# Editing a nanobody against a DUF3343 protein

Target, a DUF3343 domain-containing protein from Eubacteriales: MEKFMFIAFRSREHTVKFFEEMRSRGIVGTVINTPREAEAGCGLSVRFSPRQKNAVLSILERHGFSSFIGVFEATATDGKRFVRPA

Starting nanobody (VHH): QVQLVESGGGSVQAGGSLRLSCVASGDSGILRLFGWFRQAPGKEREGVAALYRNDGKTYYADSVKGRFTVSLDNAKNTVYLQMNSLKPEDTALYYCAAGILMPPPVFDPSNYKYWGQGTQVTVSA

This is the structural model for those sequences.
């Protein structure tokens, strides 16, 4: 069983800037293709550990990102993945 | 520094209508969930109506279904509550609320990080 979260944006540039802001604060994350299970369209997201949720939200609140779509949870078990809005 | 400011409250006779407005100033586009709550004297605060920004889906308390309509004007960053067929039981302080996450249940106040100061609605018999 694997759990992760991701934050999705319509703008690729906003995803990269968000990732850079996370990195500057020592927050571990990975740029990924937005999972299709989120039904959030094609794009890029930043994947991160659920334990970092509050730190990630703080960046969003402090800086704002106009192309923000949402924050999502993903749970993966062999052969099946659930994605839901957080 | 998101701020919610309600307006449109007042006094009205039973059967009348009011439209409440809530301007979400300082929102850079991150608010995902909008809600209206109310608190009558001597009662606990209750959810009235809610709306998800992403898909526009709306939710209503049973006591107001068919009488109240929540809507969002994205261009004005304004949430409205149209209240028709008002009853004395609708008398309360009405709060606008918003959140950046979209978890159910939509009427749990803990899902809303930002709150307005409230606008009074008084319905005379």
């Amino acid at each position: 069983m694997e759990k992760f979260m991701f934050i999705a944006f319509r703008s690729r540039e906003h995803t990269v800037k968000f990732f850079e802001e996370m990195r500057s604060r020592g927050i571990v994350g990975t740029v990924i293709n937005t999972p299709r299970e989120a039904e959030a369209g094609c794009g890029l997201s930043v994947r991160f550990s659920p334990r970092q949720k509050n730190a990630v939200l703080s960046i969003l609140e402090r800086h704002g990102f106009s192309s923000f779509i949402g924050v999502f949870e993903a749970t993966a078990t062999d052969g099946k993945r659930f994605v839901r809005p957080a | 520094q998101v701020q919610l400011v309600e307006s449109g409250g007042g006094s009205v006779q039973a059967g009348g209508s009011l439209r409440l407005s809530c301007v979400a100033s300082g929102d850079s586009g991150i608010l995902r969930l909008f809600g209206w709550f109310r608190q009558a004297p001597g009662k606990e605060r209750e959810g009235v109506a809610a709306l998800y920004r992403n898909d526009g889906k709306t939710y209503y308390a049973d006591s107001v279904k068919g009488r109240f309509t929540v809507s969002l004007d994205n261009a004005k960053n304004t949430v409205y509550l149209q209240m028709n067929s008002l009853k004395p039981e609708d008398t309360a302080l009405y709060y606008c609320a918003a959140g950046i996450l979209m978890p159910p249940p939509v009427f749990d106040p803990s899902n809303y990080k930002y709150w307005g100061q409230g606008t009074q609605v008084t319905v005379s018999a």

The site spans a target helix bearing Leu57, Leu60 and Glu61, the following loop through Phe68, strand residues Ile69 and Val71, and the terminal Pro85 and Ala86. Numbering is sequential along each chain rather than by an antibody scheme, and residues below are the binder's unless marked as the target's. No experiments stand behind these structures or binding outcomes; all are predictions.

## 1. Ile30Leu/Ile100Thr

Ile30 in CDR1 rests against target Leu60, Glu61 and Phe68, and Ile100 in CDR3 meets target Glu61. Predicted binding is far weaker than for the start, and the variant has no reliable pose. Reshaping one hydrophobic side chain and making the other smaller and polar may loosen the fit along the helix.

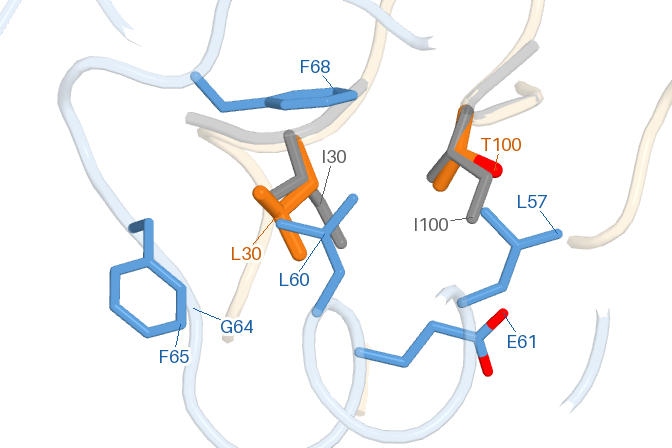
Ile30Leu/Ile100Thr overlaid on the earlier pose near target Leu60, Glu61 and Phe68, with old side chains gray, new ones orange and target residues blue. These views use one predicted model apiece and draw its polar contacts as dashes; the text counts only contacts that most of the models share.

## 2. Arg32Tyr/Asn54Ala

Arg32 in CDR1 lies against target Phe68 and hydrogen-bonds to the target backbone at Phe68 and Ile69. Asn54 in CDR2 also bonds to the backbone of target Ile69. Computed binding goes down sharply. No dependable complex emerges, possibly because alanine has no side-chain hydrogen-bonding group and tyrosine cannot reproduce arginine's array of donors.

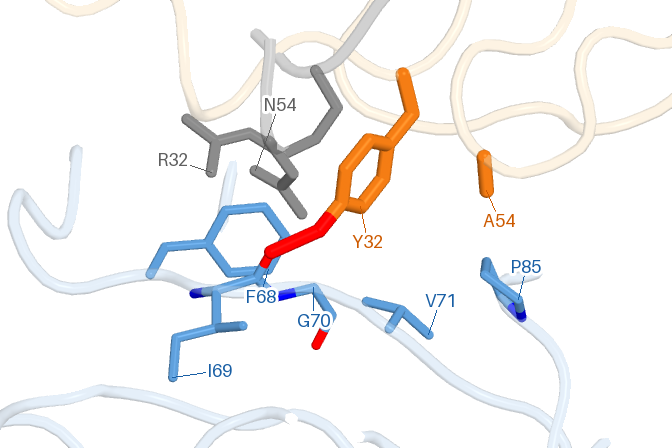
Arg32Tyr/Asn54Ala beside target Phe68 and Ile69.

## 3. Asn54Tyr/Tyr114Phe

Asn54 bonds to the backbone of target Ile69, while Tyr114 in CDR3 grazes target Glu61. The variant is predicted to bind more weakly.

Tyr54 bonds instead to the backbone of target Ala38 and contacts target Ile69, Phe72 and Pro85, while Phe114 makes no lasting contact. Arg32 gains packing against target Ile69, and Leu101 against target Lys53. These additions may not repay the loss of the original hydrogen bond or the Tyr114 hydroxyl.

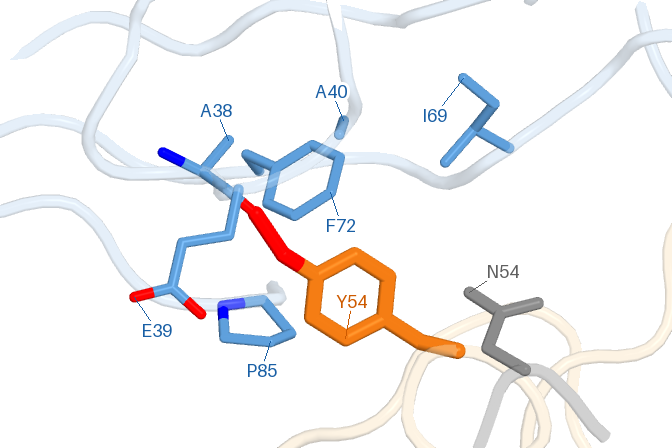
Asn54Tyr among target Ala38, Ile69, Phe72 and Pro85.

## 4. Asn54Ile/Pro103Tyr

These edits replace the asparagine bonded to target Ile69 and the CDR3 proline resting on target Ala86. The result is a large predicted loss, with no trustworthy pose. Isoleucine cannot supply the side-chain hydrogen bond, and removing proline may relax the loop; either could be responsible.

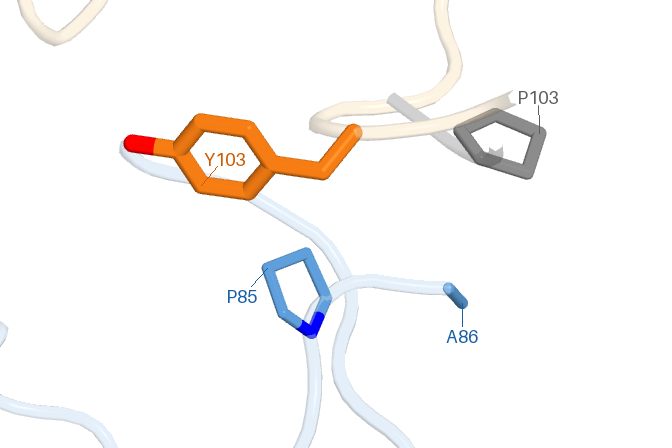
Pro103Tyr overlaid on the earlier pose near target Pro85 and Ala86.

## 5. Met102Leu

Met102 in CDR3 leans on target Pro85. This single edit is predicted to be strongly deleterious, and the binder's placement becomes uncertain. Both side chains are hydrophobic, so the cause may be leucine's shape or shorter reach.

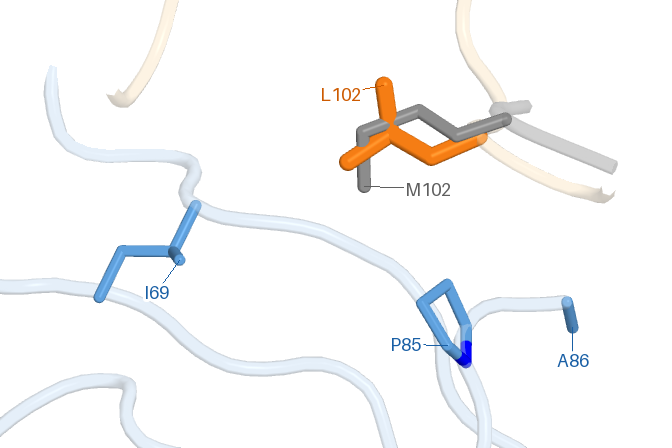
Met102Leu near target Ile69, Pro85 and Ala86.

## 6. Ile100Met/Tyr114Asn

Ile100 and Tyr114 both meet target Glu61, the tyrosine only lightly. Computed binding goes down. Met100 spreads across target Leu57, Leu60 and Glu61, and Tyr52 reaches target Pro85, but Asn114 has no stable contact and Lys113 stops packing against target Glu61. Poorer support around that glutamate may outweigh methionine's wider reach.

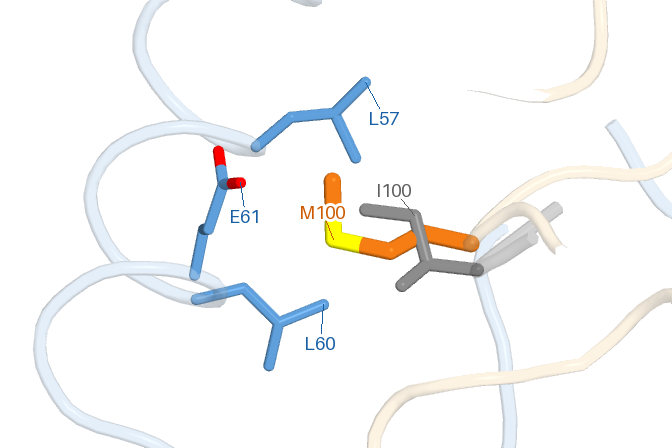
Ile100Met beside target Leu57, Leu60 and Glu61.

## 7. Asn54Ser/Met102Glu

Asn54 engages the backbone of target Ile69, and Met102 covers target Pro85. Predicted binding is much weaker, and no clear binding mode appears. Serine may be too short for the hydrogen bond, while glutamate may pay a price for shedding water beside the nonpolar proline ring.

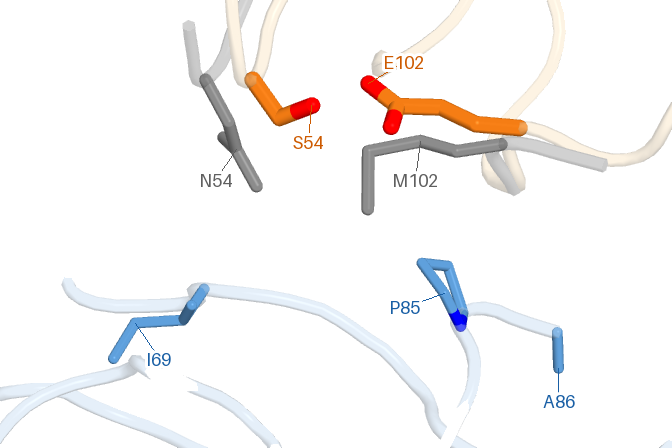
Asn54Ser/Met102Glu near target Ile69, Pro85 and Ala86.

## 8. Tyr52Arg/Pro109Glu

Neither Tyr52 in CDR2 nor Pro109 in CDR3 touches the target consistently. The pair is predicted to be neutral, so the start remains the best design so far. The new residues also lack stable contacts, and their charges probably stay in water.

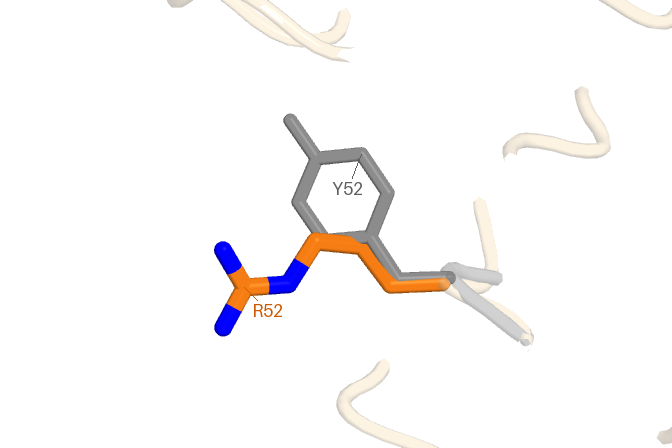
Tyr52Arg, with no target residue close enough to draw.

## 9. Asp27His

Asp27 in CDR1 has no regular partner on the target. The variant is predicted to bind more tightly and becomes the best design so far.

His27 hydrogen-bonds to the backbone of target Arg62 and sits against target His63 and Gly64. Ile30 also gains contact with target Gly64, and Leu101 with target Lys53. The end of a helix exposes backbone carbonyls, which plausibly suit a ring that can donate a hydrogen bond better than a negative carboxylate.

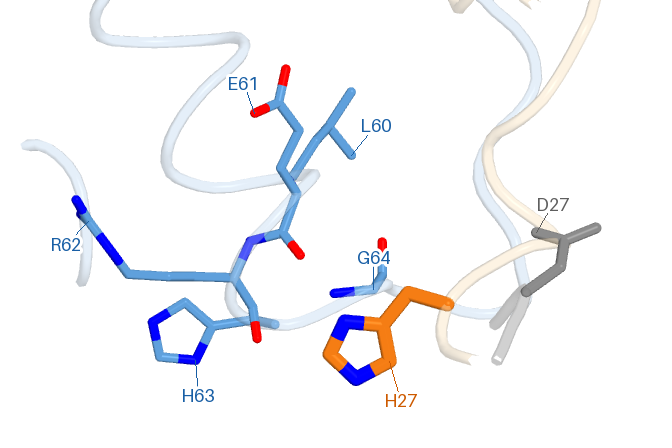
Asp27His beside target Arg62, His63 and Gly64.

## 10. Tyr52His/Pro103Glu

With His27 in place, Tyr52 only brushes target Pro85, as Pro103 does target Ala86. Computed binding is essentially unchanged, and neither edit is kept.

Glu103 forms a salt bridge with target Arg84 and a backbone-to-backbone hydrogen bond with target Ala86. Met102 gains packing against target Pro85, while His52 has no lasting contact. The costs of desolvation and a more flexible loop may cancel the new bonds.

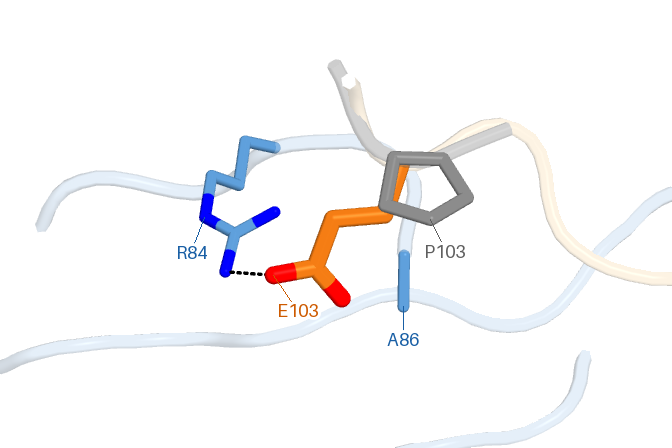
Pro103Glu with target Arg84 and Ala86.

## 11. Leu101Thr/Tyr114Leu

Leu101 in CDR3 nestles among target Lys53, Leu57, Val71 and Ala86, and Tyr114 skims target Glu61. A large predicted loss follows, leaving the pose unresolved. Threonine is probably too small and polar for this hydrophobic patch between helix and strand, although Tyr114Leu may contribute.

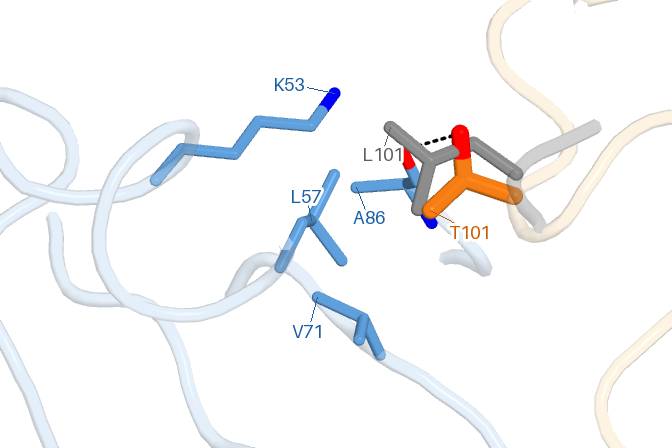
Leu101Thr among target Lys53, Leu57, Val71 and Ala86.

## 12. Ile100Asp/Lys113Thr

Ile100 now contacts target Glu61 and Phe68, and Lys113 in CDR3 lies along the same glutamate and forms a salt bridge with it. The variant is predicted to bind far more weakly. It cannot be placed reliably, but repulsion is a plausible cause: the edits remove a positive charge and add a negative one beside an acidic target residue.

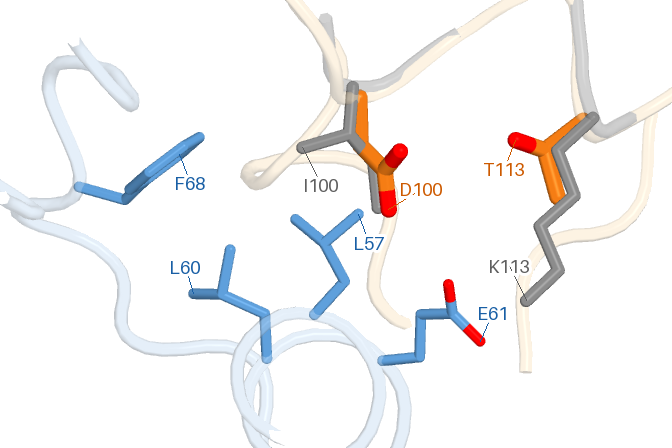
Ile100Asp/Lys113Thr overlaid on the earlier pose near target Glu61 and Phe68.

## 13. Arg32Trp

Arg32 lies against target Phe68 and bonds to the backbone of target Ile69. Computed binding goes down steeply, with no convincing pose. This edit isolates position 32, suggesting that a rigid, bulky ring cannot stand in for a flexible side chain that carries hydrogen-bond donors to the target backbone.

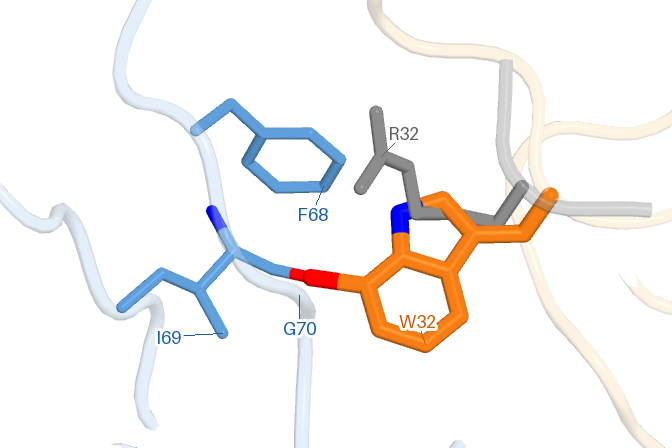
Arg32Trp beside target Phe68, Ile69 and Gly70.

## 14. Arg32Trp/Pro103Ala

Arg32, the partner of target Phe68 and Ile69, is now replaced together with Pro103, which lightly touches target Ala86. Predicted binding is again far weaker, and the complex is poorly defined. Tryptophan alone suffices for such a loss, and Ala103 does not rescue it.

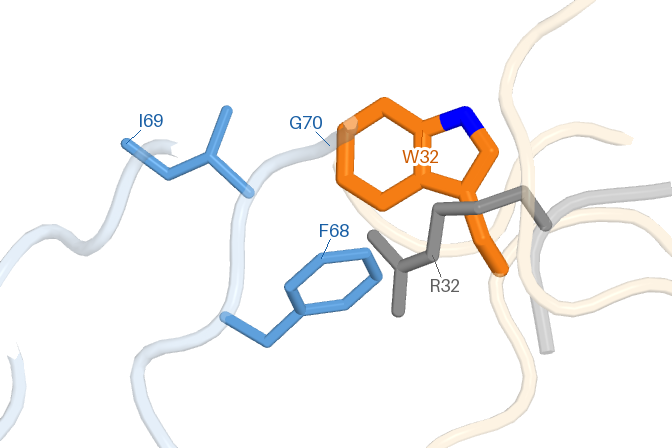
Arg32Trp in the paired variant, near target Phe68, Ile69 and Gly70.

## 15. Gly29Thr/Tyr52Val

Gly29 in CDR1 has no stable contact, and Tyr52 grazes target Pro85. The pair brings a predicted gain and joins His27 in the best design so far.

Thr29 lightly touches target Gly64, Phe65, Ser66 and Phe68. Val52 has no regular partner, and Leu101 loses contact with target Lys53. These small changes do not clearly explain the gain. Threonine may stiffen CDR1, but neither edit is tested alone.

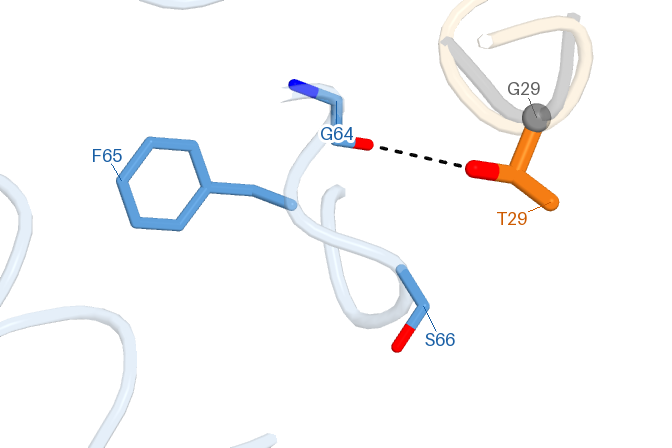
Gly29Thr beside target Gly64, Phe65 and Ser66.

## 16. Ile100Leu

Ile100 sits against target Glu61 and Phe68. Predicted binding stays about the same, and the best design so far is unchanged. Leu100 keeps target Glu61 and trades target Phe68 for Leu57, while Met102 loses a backbone hydrogen bond to target Ala86. Moving the side-chain branch seems to exchange one hydrophobic contact for a comparable one.

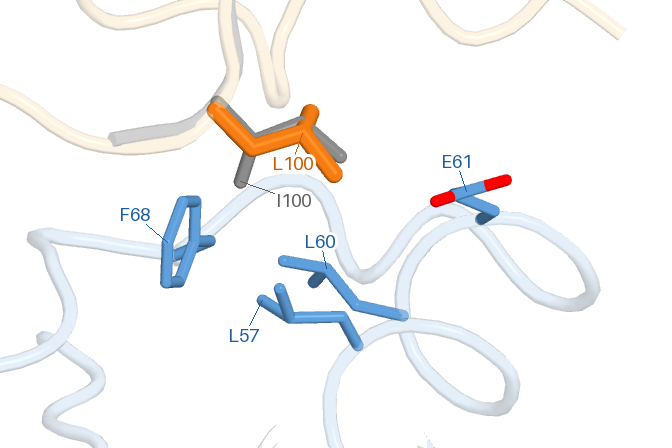
Ile100Leu among target Leu57, Glu61 and Phe68.

## 17. Arg32Asn/Ile100Trp

Arg32 bonds to the target backbone at Phe68 and Ile69, and Ile100 contacts target Glu61 and Phe68. Together the edits are predicted to be highly deleterious, and no credible pose remains. Asparagine may fall short of the backbone, and tryptophan may crowd the helix.

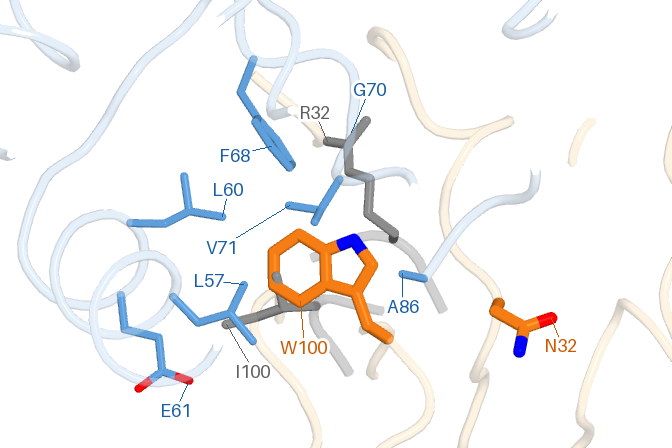
Arg32Asn/Ile100Trp near target Leu57, Leu60, Glu61 and Phe68.

## 18. Ile100Leu/Met102Tyr

Ile100 meets target Glu61 and Phe68, while Met102 rests on target Pro85 and shares a backbone hydrogen bond with target Ala86. Computed binding goes up, and both edits are carried forward.

Leu100 contacts target Leu57 and Glu61, and Tyr102 lies against target Pro85 without the backbone bond. Tyr114 gains a hydrogen bond to target Glu61. Since Ile100Leu alone is neutral, the gain points to Tyr102, at least alongside Leu100. Its aromatic face may be a good match for the proline ring.

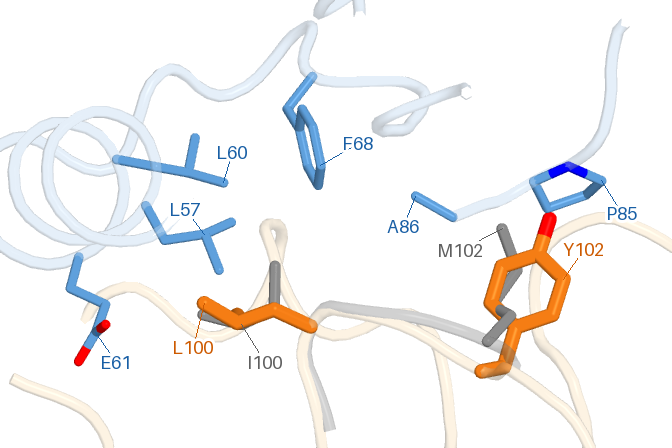
Ile100Leu/Met102Tyr with target Leu57, Glu61, Pro85 and Ala86.

## 19. Leu100Tyr/Leu101Phe

Leu100 touches target Leu57 and Glu61, and Leu101 fits among target Leu57, Val71 and Ala86. The variant is predicted to bind much more weakly and has no well-defined pose. Two neighboring aromatic rings may overfill the space beside the helix, though their effects cannot be separated.

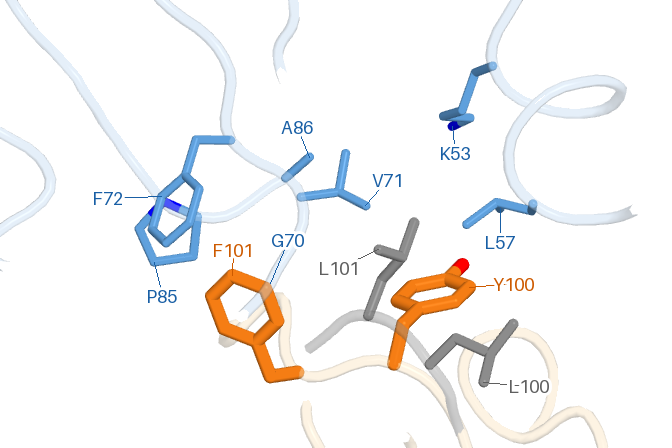
Leu100Tyr/Leu101Phe overlaid on the earlier pose near target Leu57, Val71 and Ala86.

## The final design and what the target wants

The best design overall is variant 18: QVQLVESGGGSVQAGGSLRLSCVASGHSTILRLFGWFRQAPGKEREGVAALVRNDGKTYYADSVKGRFTVSLDNAKNTVYLQMNSLKPEDTALYYCAAGLLYPPPVFDPSNYKYWGQGTQVTVSA

It carries Asp27His/Gly29Thr/Tyr52Val/Ile100Leu/Met102Tyr. Its interface is modelled with confidence, and its predicted binding is far stronger than that of the start.

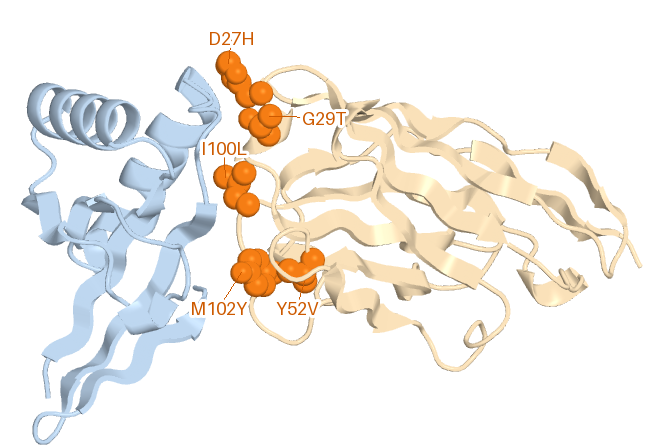
The final complex, with the target pale blue, the binder pale orange and side chains that differ from the start as orange spheres.

In CDR1 and CDR2, the predictions favor side chains that hydrogen-bond to the target backbone: His27 at target Arg62, and Arg32 and Asn54 at target Ile69. Between them, hydrophobic Ile30 covers target Leu60 and Phe68. Thr29 and Val52 are favored as a pair.

In CDR3, they favor medium-sized aliphatic residues, with isoleucine or leucine at 100 against the helix and leucine at 101 against target Leu57, Val71 and Ala86. An aromatic Tyr102 suits target Pro85, while Lys113 and Tyr114 offer target Glu61 a positive charge and a hydroxyl.

The clearest edits to avoid are Arg32Trp and Met102Leu, each a large predicted loss alone. Paired edits also argue, less directly, against polar or aromatic residues at 100 and 101, replacing Asn54, and removing the partners of target Glu61. Extra contacts alone do not ensure stronger predicted binding, especially when existing hydrogen bonds or packing are given up for them.